# Fitting a helical minibinder to 5-oxoprolinase

An aspartate sits on a β-strand of this target, holding a negative charge right beside a patch of small, nonpolar side chains. The protein is a 5-oxoprolinase from Alphaproteobacteria, possibly just one domain of it, and the binder is a 64-residue miniprotein with two helices. Nothing here is measured: every structure and every effect on binding is a prediction.

Target sequence: MGAGMSGAYRFAIDRGGTFTDVVAETPDGPLVAAKLLSEDPEHYADAASEAVRRILAEHGDAPIAEVSIGTTIATNALLERKGERLALAITRGFGDALRIGTQARPDIFARHIVLPEQLPAEVIEIDERVGADGTVVRPLDEDAVRSAFAGVRAKGIDAIAIVLMHGWRYTAHEARLVALAREAGFAQVSASHEVAPLVKLVPRGDTTVVDAYLTPNIHRYVRQLDQALHPHDVLRFMQSNGGLADARAFRGKDAILSGPAGGVVGMVGMVASAP

Starting binder: MRSGDDRDEELRRYEESYLRRTLDALREEMARRADKGADPLEMFLLERMARRVERILRELERRR

Folding the sequences together gives this model.
């Protein structure tokens, strides 16, 4: 009975492609529900905020303690390839490592769930190398990096995924690239050691690319929703593993790849696609 | 050496396997929470996520 005695609403909203379903716990405890079209621009700008408005109008105005949202936006964008244009920065020699053709070894469990050939609009091969023992074999040329990043930015690409050989463990070169990417003005920077520090290059890289690809769209939706919602204390999104995360921390990797299943991808023959 | 179509099929089978494991994990979590008197709002979202994964799986199977 603890939730009902707070005198506040709790909302759960499933924003699907066609319909948005809402269940709310009213301040007195009973559950109520609503269903509306996810897109109806003649009548409302956002289905989640409109659903909340309708329930408050019908059941009484009161504070909102939390809003929790499940959504298909990231999953559909991935399936329909409607994510952010991005560049991939990867160790020289591995520029094709994340293309489907270079991953076409016959190991049916060693594949990323992200389709197709190549999500990045640009691939930047970074002339650096760290050995398996952490020895710097080839140091970064930061001026060359600045020039390459500026060139990519000039093409209107605002997102970058950074995936260096052995970067899951020896992170200094990736950290410098993050700083240089920020300096160059990339709005979205995804570094593999931060996003998914998996040992194997291909699964680490695929997850990092998906994070850069989807996170800007997710954040735009979160901002629009936060501005449109009736005042509330907490906004959360449901991750693919069933956990709830603060909306501001929710990323592309959380929509489809972050969790135990990512470990399964790393278990099988992705080792075979690395030299 | 495999053709591009063979590689695409491998990726689809991997995606289906991953989504099936995800669906199984969601169903197990729903069962665990139901036994413990789960928060009905969280159960609502879990059920919707599971249905969504099922729908994606059916869509992928249809495209073969």
């Amino acid at each position: 009975m603890g939730a009902g005695m707070s005198g506040a609403y709790r909302f759960a909203i499933d924003r699907g492609g066609t319909f948005t379903d809402v269940v709310a716990e009213t301040p007195d405890g009973p559950l109520v529900a609503a269903k509306l079209l996810s897109e109806d621009p003649e009548h409302y700008a956002d289905a989640a905020s409109e659903a909340v408005r309708r329930i408050l109008a019908e059941h009484g105005d009161a504070p909102i303690a939390e809003v929790s949202i499940g959504t298909t936006i990231a999953t559909n964008a991935l399936l329909e390839r409607k994510g952010e244009r991005l560049a991939l920065a990867i160790t020289r020699g591995f520029g094709d490592a994340l293309r489907i053709g270079t991953q076409a070894r016959p190991d049916i469990f060693a594949r990323h769930i992200v389709l197709p050939e190549q999500l990045p609009a640009e691939v930047i091969e970074i002339d650096e190398r760290v050995g398996a023992d952490g020895t710097v074999v080839r140091p970064l040329d930061e001026d060359a990096v600045r020039s390459a990043f500026a060139g990519v930015r000039a093409k209107g690409i605002d997102a970058i995924a950074i995936v260096l050989m052995h970067g899951w463990r020896y992170t200094a070169h990736e950290a410098r690239l993050v700083a240089l990417a920020r300096e160059a003005g990339f709005a979205q920077v995804s570094a593999s050691h931060e996003v998914a520090p998996l040992v194997k290059l291909v699964p680490r890289g695929d997850t990092t690319v998906v994070d850069a690809y989807l996170t800007p769209n997710i954040h735009r939706y979160v901002r629009q929703l936060d501005q449109a919602l009736h005042p509330h204390d907490v906004l959360r999104f449901m991750q693919s593993n069933g956990g709830l995360a603060d909306a501001r921390a929710f990323r592309g990797k959380d929509a489809i790849l972050s969790g135990p299943a990512g470990g399964v991808v790393g278990m099988v023959g992705m080792v075979a696609s690395a030299p | 050496m495999r053709s591009g179509d063979d590689r695409d099929e491998e990726l689809r089978r991997y995606e289906e396997s991953y989504l099936r494991r995800t669906l199984d994990a969601l169903r197990e979590e729903m069962a665990r929470r139901a036994d413990k008197g789960a928060d009905p709002l969280e159960m609502f979202l879990l059920e919707r996520m599971a249905r969504r994964v099922e729908r994606i799986l059916r869509e992928l199977e249809r495209r073969r």

That aspartate is the target's Asp14, which starts out paired with Arg48 and Arg52 on the binder's second helix. Each trial mutates the template, meaning the best binder so far.

## The second helix and the target's strands

Trial 1 combines E15D, Y18F and L41W. Binder Leu41 lies against target Arg10, Phe11 and Ala12; on the first helix, Tyr18 grazes target Leu257 and Glu15 has no stable partner. The predicted effect on binding is strongly negative. No reliable complex emerges, perhaps because tryptophan is too bulky to lie against the strand.

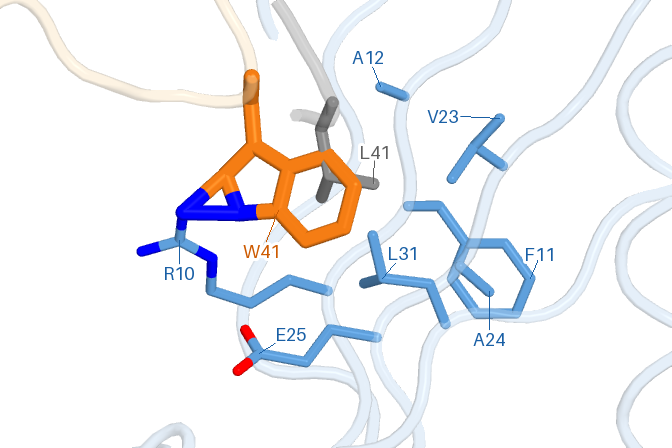
L41W, with the old side chain in gray, the new in orange, and target residues including Arg10, Phe11 and Ala12 in blue. Throughout, dashed lines are the polar contacts of just the one model drawn; the discussion ignores those that don't recur across predictions.

Trial 2 changes the same leucine with L41E, alongside Y14F and T22H. Binder Tyr14 touches target Phe109, while Thr22 makes no lasting contact. Relative to the template, the variant is predicted to bind far worse. Its placement is uncertain; a carboxylate may be a poor substitute for leucine's nonpolar surface.

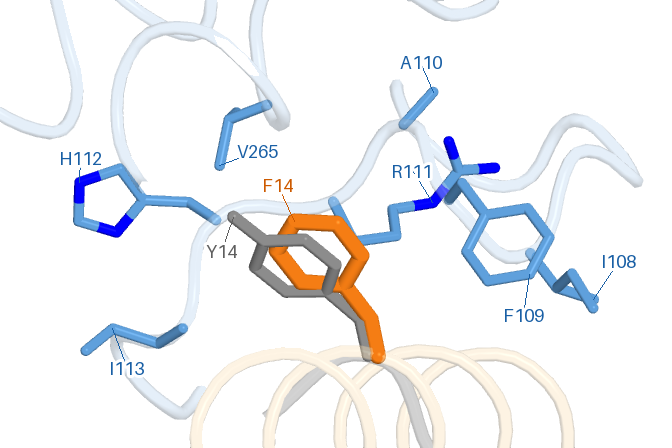
Y14F, overlaid on the earlier pose, near target Phe109 and Ile113.

Trial 3 makes L11Y, A50I and R52H. Binder Leu11 grazes target His112, Ala50 has no partner, and Arg52 meets target Asp14 and Thr72. One would expect this variant to bind more tightly, and it becomes the template. In a shifted pose, Tyr11 rests against target Arg81, while His52 hydrogen-bonds to target Asp14 and still touches Thr72. The first helix also gains contacts with target Ser240 and Gly242. Either new ring could be helping, but neither is tested alone.

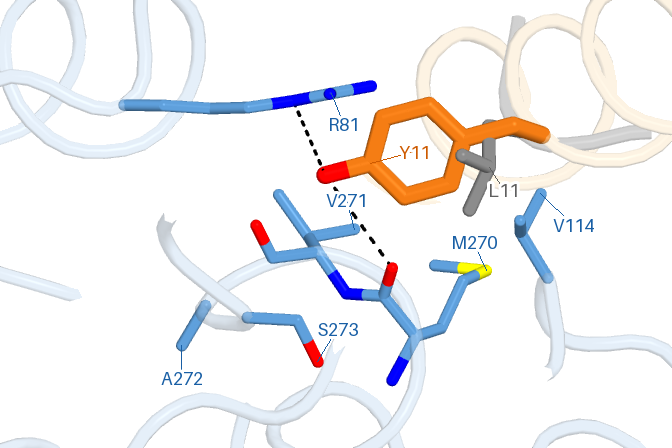
L11Y near target Arg81 and Val114, with the old binder overlaid on the new pose.

Trial 4 brings E10G, R33A and L45F. Binder Leu45 nestles among target Ala12, Ile13, Ser68 and Met238, Arg33 hydrogen-bonds to the backbone of target Gly242, and Glu10 is unengaged. With these mutations, predicted binding is sharply reduced. No convincing pose remains: phenylalanine may overfill the hollow, and glycine may loosen the first helix.

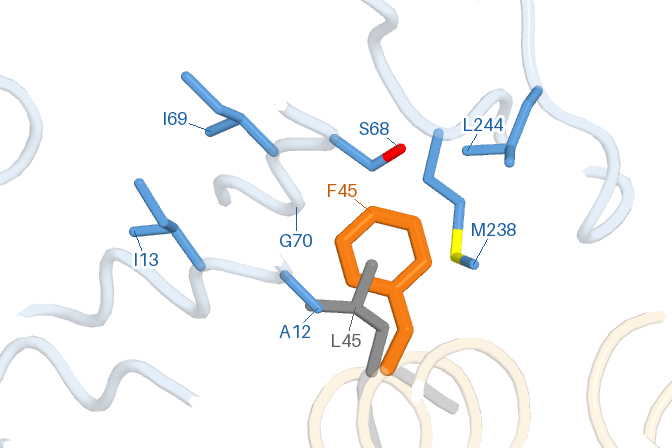
L45F among target Ala12, Ile13, Ser68 and Met238.

Trial 5 pairs L41R, at the leucine beside target Arg10, with M49A, which trims a methionine touching target Gly70 and Met238. The model suggests that affinity ends up much lower than before. The binder finds no dependable position, plausibly because it loses nonpolar surface at both sites.

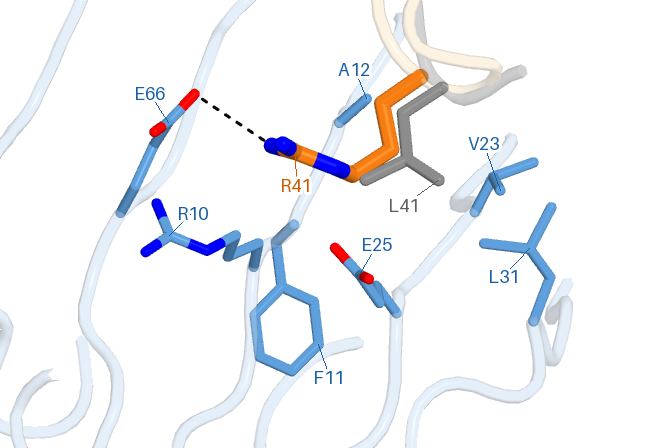
L41R near target Arg10, Glu25 and Glu66.

Trial 6 tests R13N, E42A and L46A. Binder Glu42 pairs with target Arg236 and touches Leu244, Leu46 covers target Met238 and Gly242, and Arg13 has no partner. The computed effect on binding is strongly negative. Both alanines reach only target Met238, Ala42 faintly, and the binder shifts, parting its Thr22 from target Ser240. Methyl groups are probably too short to cover this surface.

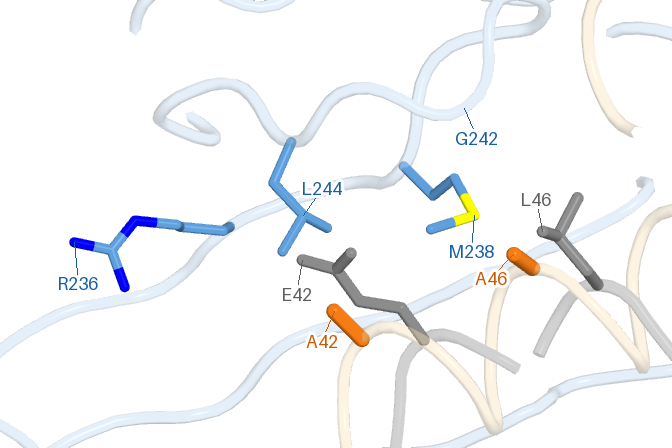
E42A and L46A facing target Arg236, Met238, Gly242 and Leu244.

Trial 7 joins R2Y, at an unengaged loop position, to L41N, at the leucine against target Arg10, Phe11 and Ala12. Relative to the template, modelled binding is far worse. No trustworthy pose results. Asparagine is close to leucine in size, so its polarity is the likelier problem.

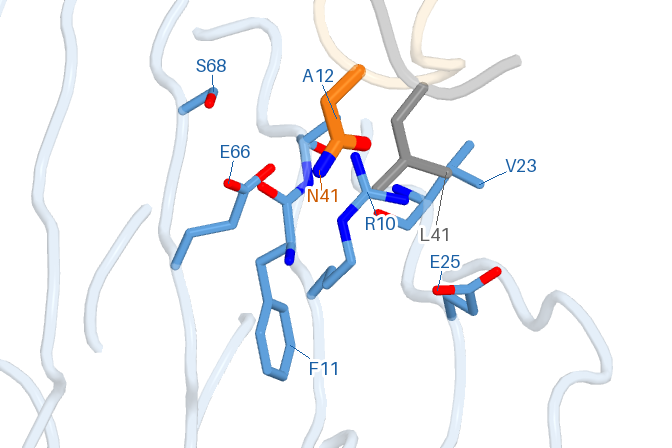
L41N, overlaid on the earlier pose, beside target Arg10, Phe11 and Ala12.

## The first helix and the surface around target Arg81

Trial 8 makes R2K, Y11M and T22Q. Binder Tyr11 and Thr22 touch target Arg81 and Ser240 respectively, and Arg2 is free. One would expect the variant to bind about as tightly, and the template stays. Met11 and Gln22 keep those partners, while binder Glu15 gains a salt bridge to target Arg81 and Leu26 leaves target Ser240. Position 11 apparently can manage without a ring.

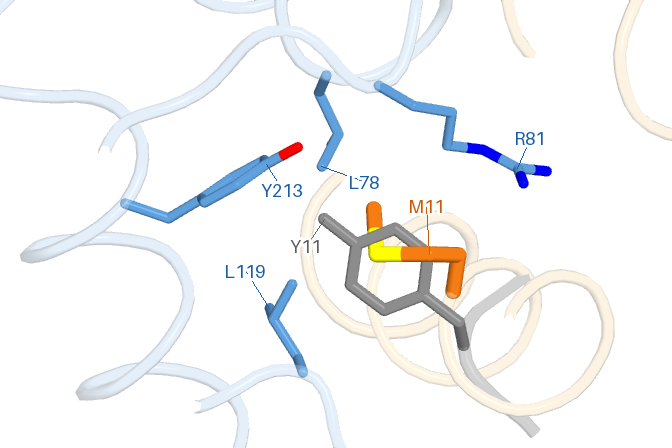
Y11M near target Leu78, Arg81 and Leu119, with the old binder overlaid on the new pose.

Trial 9 combines Y11F, S17L and L41R. Binder Tyr11 meets target Arg81, Ser17 skims target Phe109, and Leu41 lies on its usual strand. With these applied, predicted binding is reduced. The pose shifts, and Phe11 touches target Arg81 and Leu119. Arg41 forms salt bridges with target Glu25 and Glu66 but crowds the positive Arg10, which loses its bridge to binder Asp39. That cost may outweigh the new pairings.

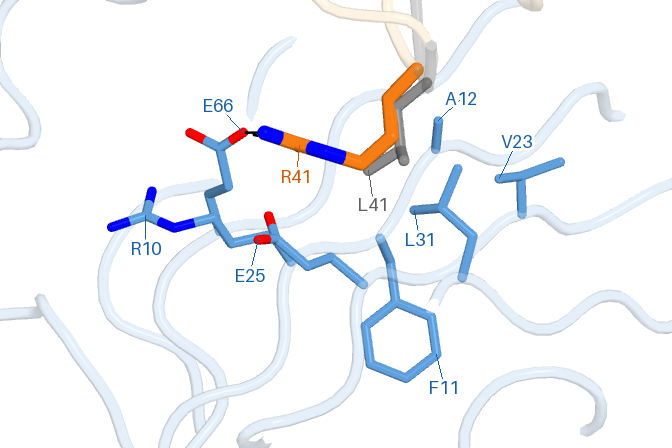
L41R among target Arg10, Ala12, Glu25 and Glu66.

Trial 10 introduces Y18I, M49Q and I56N. Binder Tyr18 contacts target Ile256, Met49 target Gly70 and Met238, and Ile56 target Thr72. The model suggests higher affinity than before, and this becomes the template. Ile18 now spans target Leu78, Ile113 and Ile256, Gln49 keeps target Gly70, and Asn56 reaches target Leu79. The shifted pose also brings binder Tyr14 onto target Leu78 and Pro116. A better-seated first helix is a plausible cause, though no single mutation can claim it.

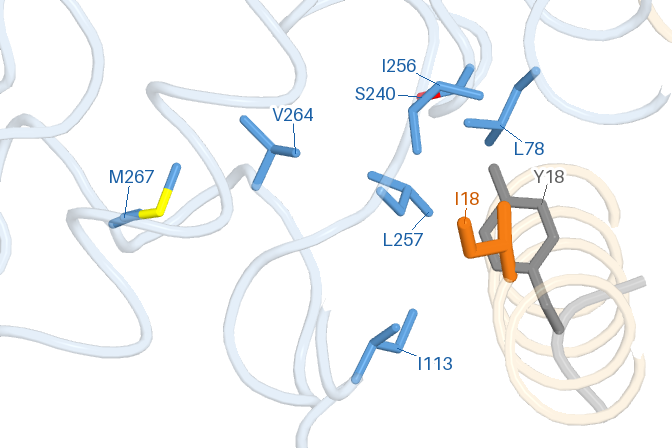
Y18I among target Leu78, Ile113 and Ile256.

## Around target Asp14 and the flanking loops

Trial 11 tests R7K, L45M and H52P. Binder Arg7 brushes target Gln118, Leu45 fills the hollow by target Ala12, and His52 hydrogen-bonds to target Asp14. The predicted effect on binding is strongly negative. Met45 stays in the hollow, but Pro52 makes no lasting contact, and the first helix's Asp8 and Tyr11 leave target Arg81. Proline cannot donate that hydrogen bond and probably distorts the helix.

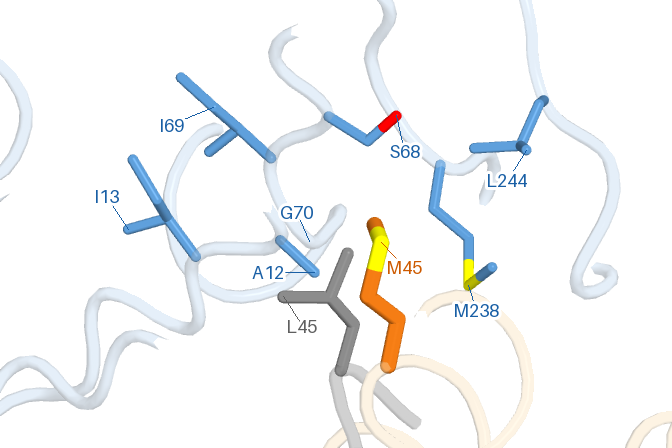
L45M among target Ala12, Ser68, Ile69 and Met238.

Trial 12 revisits that hollow with L45F, adding R21Q. Binder Arg21 touches target Ile113 and hydrogen-bonds to the backbone of target Gly259. Relative to the template, this pair is predicted to bind far worse. Neither variant carrying Phe45 yields a reliable complex, which strengthens the case for crowding.

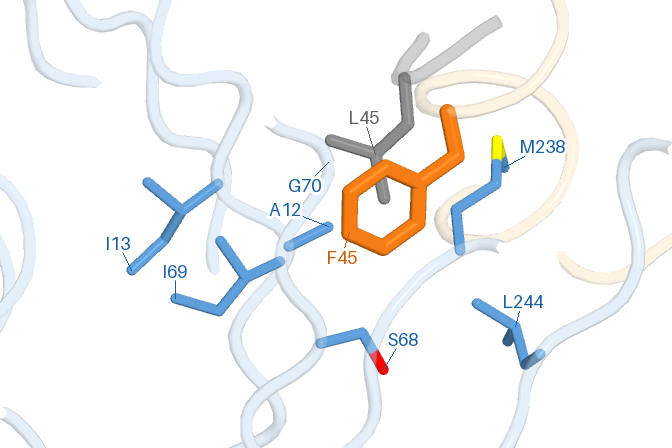
L45F beside target Ala12, Ser68 and Met238.

Trial 13 makes Y11E, E29L and D39L. Binder Tyr11 hydrogen-bonds to the backbone of target Leu78 and touches Arg81 and Pro116; binder Glu29 meets target Gly242, and Asp39 pairs with target Arg10. One would expect this variant to bind much more weakly. Its pose is unresolved, so the loss of the tyrosine and of the salt bridge are only candidate explanations.

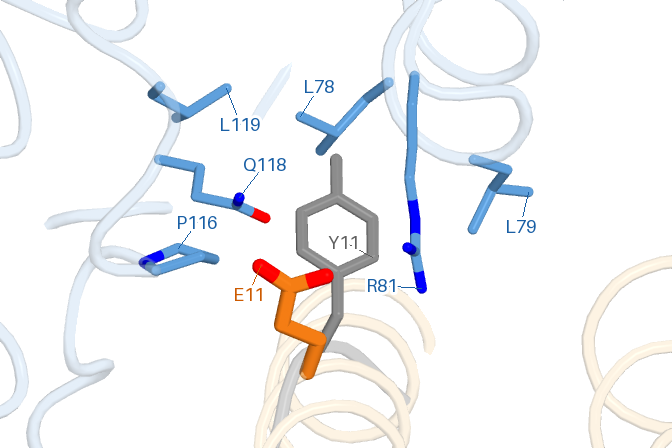
Y11E, overlaid on the earlier pose, near target Leu78, Arg81 and Pro116.

Trial 14 brings E10Y, E15R and F44T. Binder Glu10 touches target Ile100, Glu15 touches target Leu79, and Phe44 spreads across target Ala12, Asp14, Asp21 and Val23. With these applied, computed binding is greatly reduced. Tyr10 moves to target Val114 and Arg15 keeps target Leu79, but Thr44 hardly reaches target Val23. The missing ring is a likely cause, although binder Asp8 and Tyr14 also lose contacts.

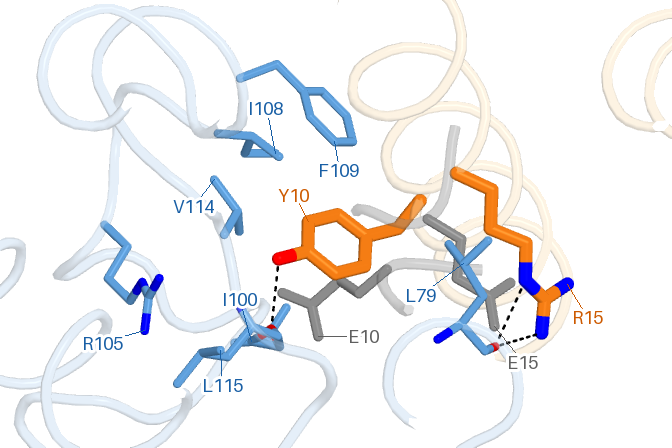
E10Y and E15R near target Leu79, Ile100 and Val114.

Trial 15 combines Y14D, L45D and L46I. Binder Tyr14 lies against target Leu78 and the stretch from Ile113 to Pro116, while both leucines touch target Met238. The model suggests that affinity falls far below the template's. No credible pose appears, and burying aspartates against such nonpolar surfaces is presumably costly.

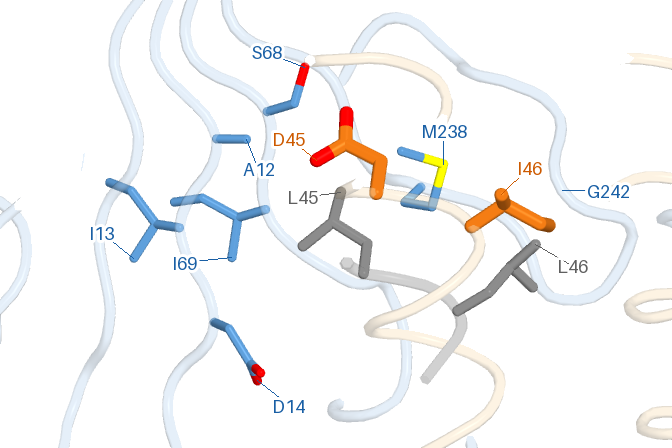
L45D and L46I near target Ala12, Asp14, Met238 and Gly242.

## Charged side chains along the interface

Trial 16 tests R2K, D8E and R48K. All the old residues form salt bridges: Arg2 with target Glu117, Asp8 with target Arg81, and Arg48 with target Asp14 and Asp21. The predicted effect on binding is roughly neutral, and the template stays. Lys2 loses its bridge, but Glu8 keeps its own and Lys48 still pairs with target Asp21. Preserving the charges seems to be enough.

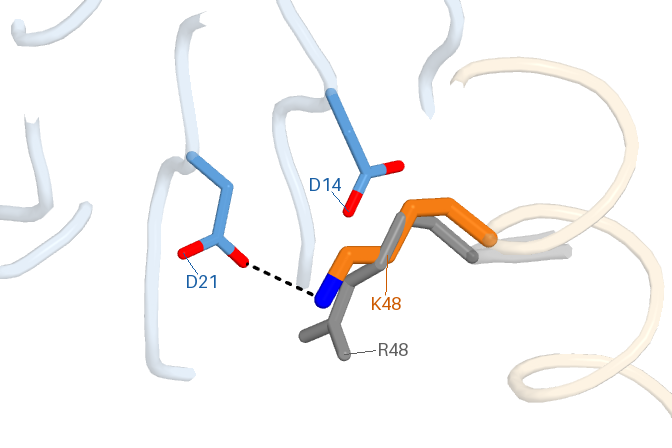
R48K beside target Asp14 and Asp21.

Trial 17 makes S3T, R21E and R33Q. Binder Ser3 is unengaged, while Arg21 and Arg33 hydrogen-bond to the target backbone at Gly259 and Gly242. Relative to the template, predicted binding is about the same, so nothing is carried forward. Both hydrogen bonds disappear, suggesting that they add little, perhaps because water readily replaces them.

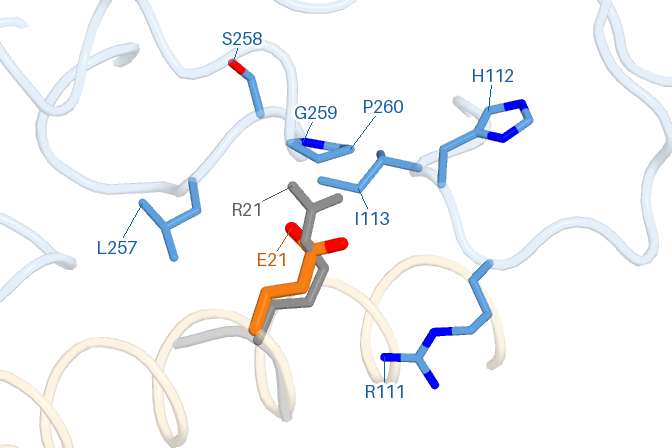
R21E near target Ile113, Gly259 and Pro260.

Trial 18 pairs E15M with E42I, replacing glutamates that rest against target Leu79 and Leu244 respectively. One would expect the variant to bind more tightly, and both mutations are kept. Met15 covers target Leu78 as well as Leu79, Ile42 retains target Leu244, and binder Arg33 loses its backbone hydrogen bond. Nonpolar side chains probably suit these leucines better than carboxylates do, though their separate contributions are unknown.

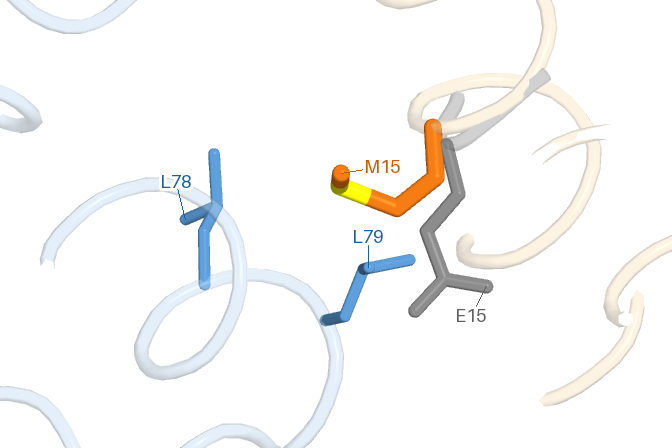
E15M beside target Leu78 and Leu79.

## The whole interface

The trial 18 design is the best overall, with far better predicted binding than the start. It carries L11Y, E15M, Y18I, E42I, M49Q, A50I, R52H and I56N.

Final binder: MRSGDDRDEEYRRYMESILRRTLDALREEMARRADKGADPLIMFLLERQIRHVERNLRELERRR

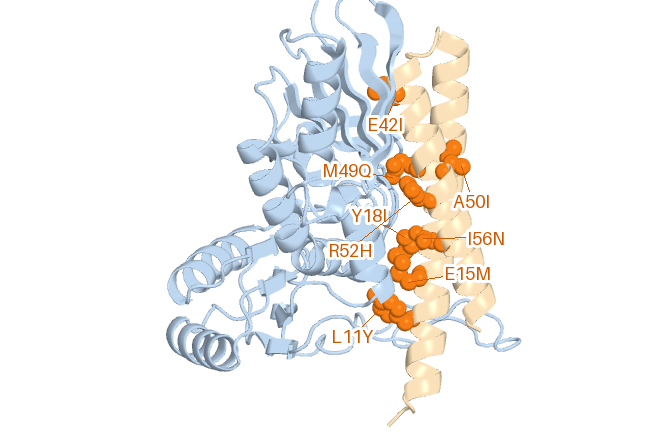
The final complex, with the target in pale blue, the binder in pale orange, and side chains that differ from the start as orange spheres.

The predictions favor a nonpolar ridge on the binder's second helix, with Leu41, Ile42, Phe44, Leu45 and Leu46 lying against the target's strands. Beside it, target Asp14 is served by a positive charge at binder position 48 and hydrogen bonds from Gln49 and His52, while binder Asp39 pairs with target Arg10.

On the first helix, they favor tyrosine or methionine at position 11 against target Arg81, and the largely nonpolar Tyr14, Met15 and Ile18 facing target Leu78, Leu79 and Ile256. Because the mutations come in groups, the warnings are inferences too: avoid polar or oversized residues at 41, rings or charges at 45, small side chains at 44 and 46, and proline at 52.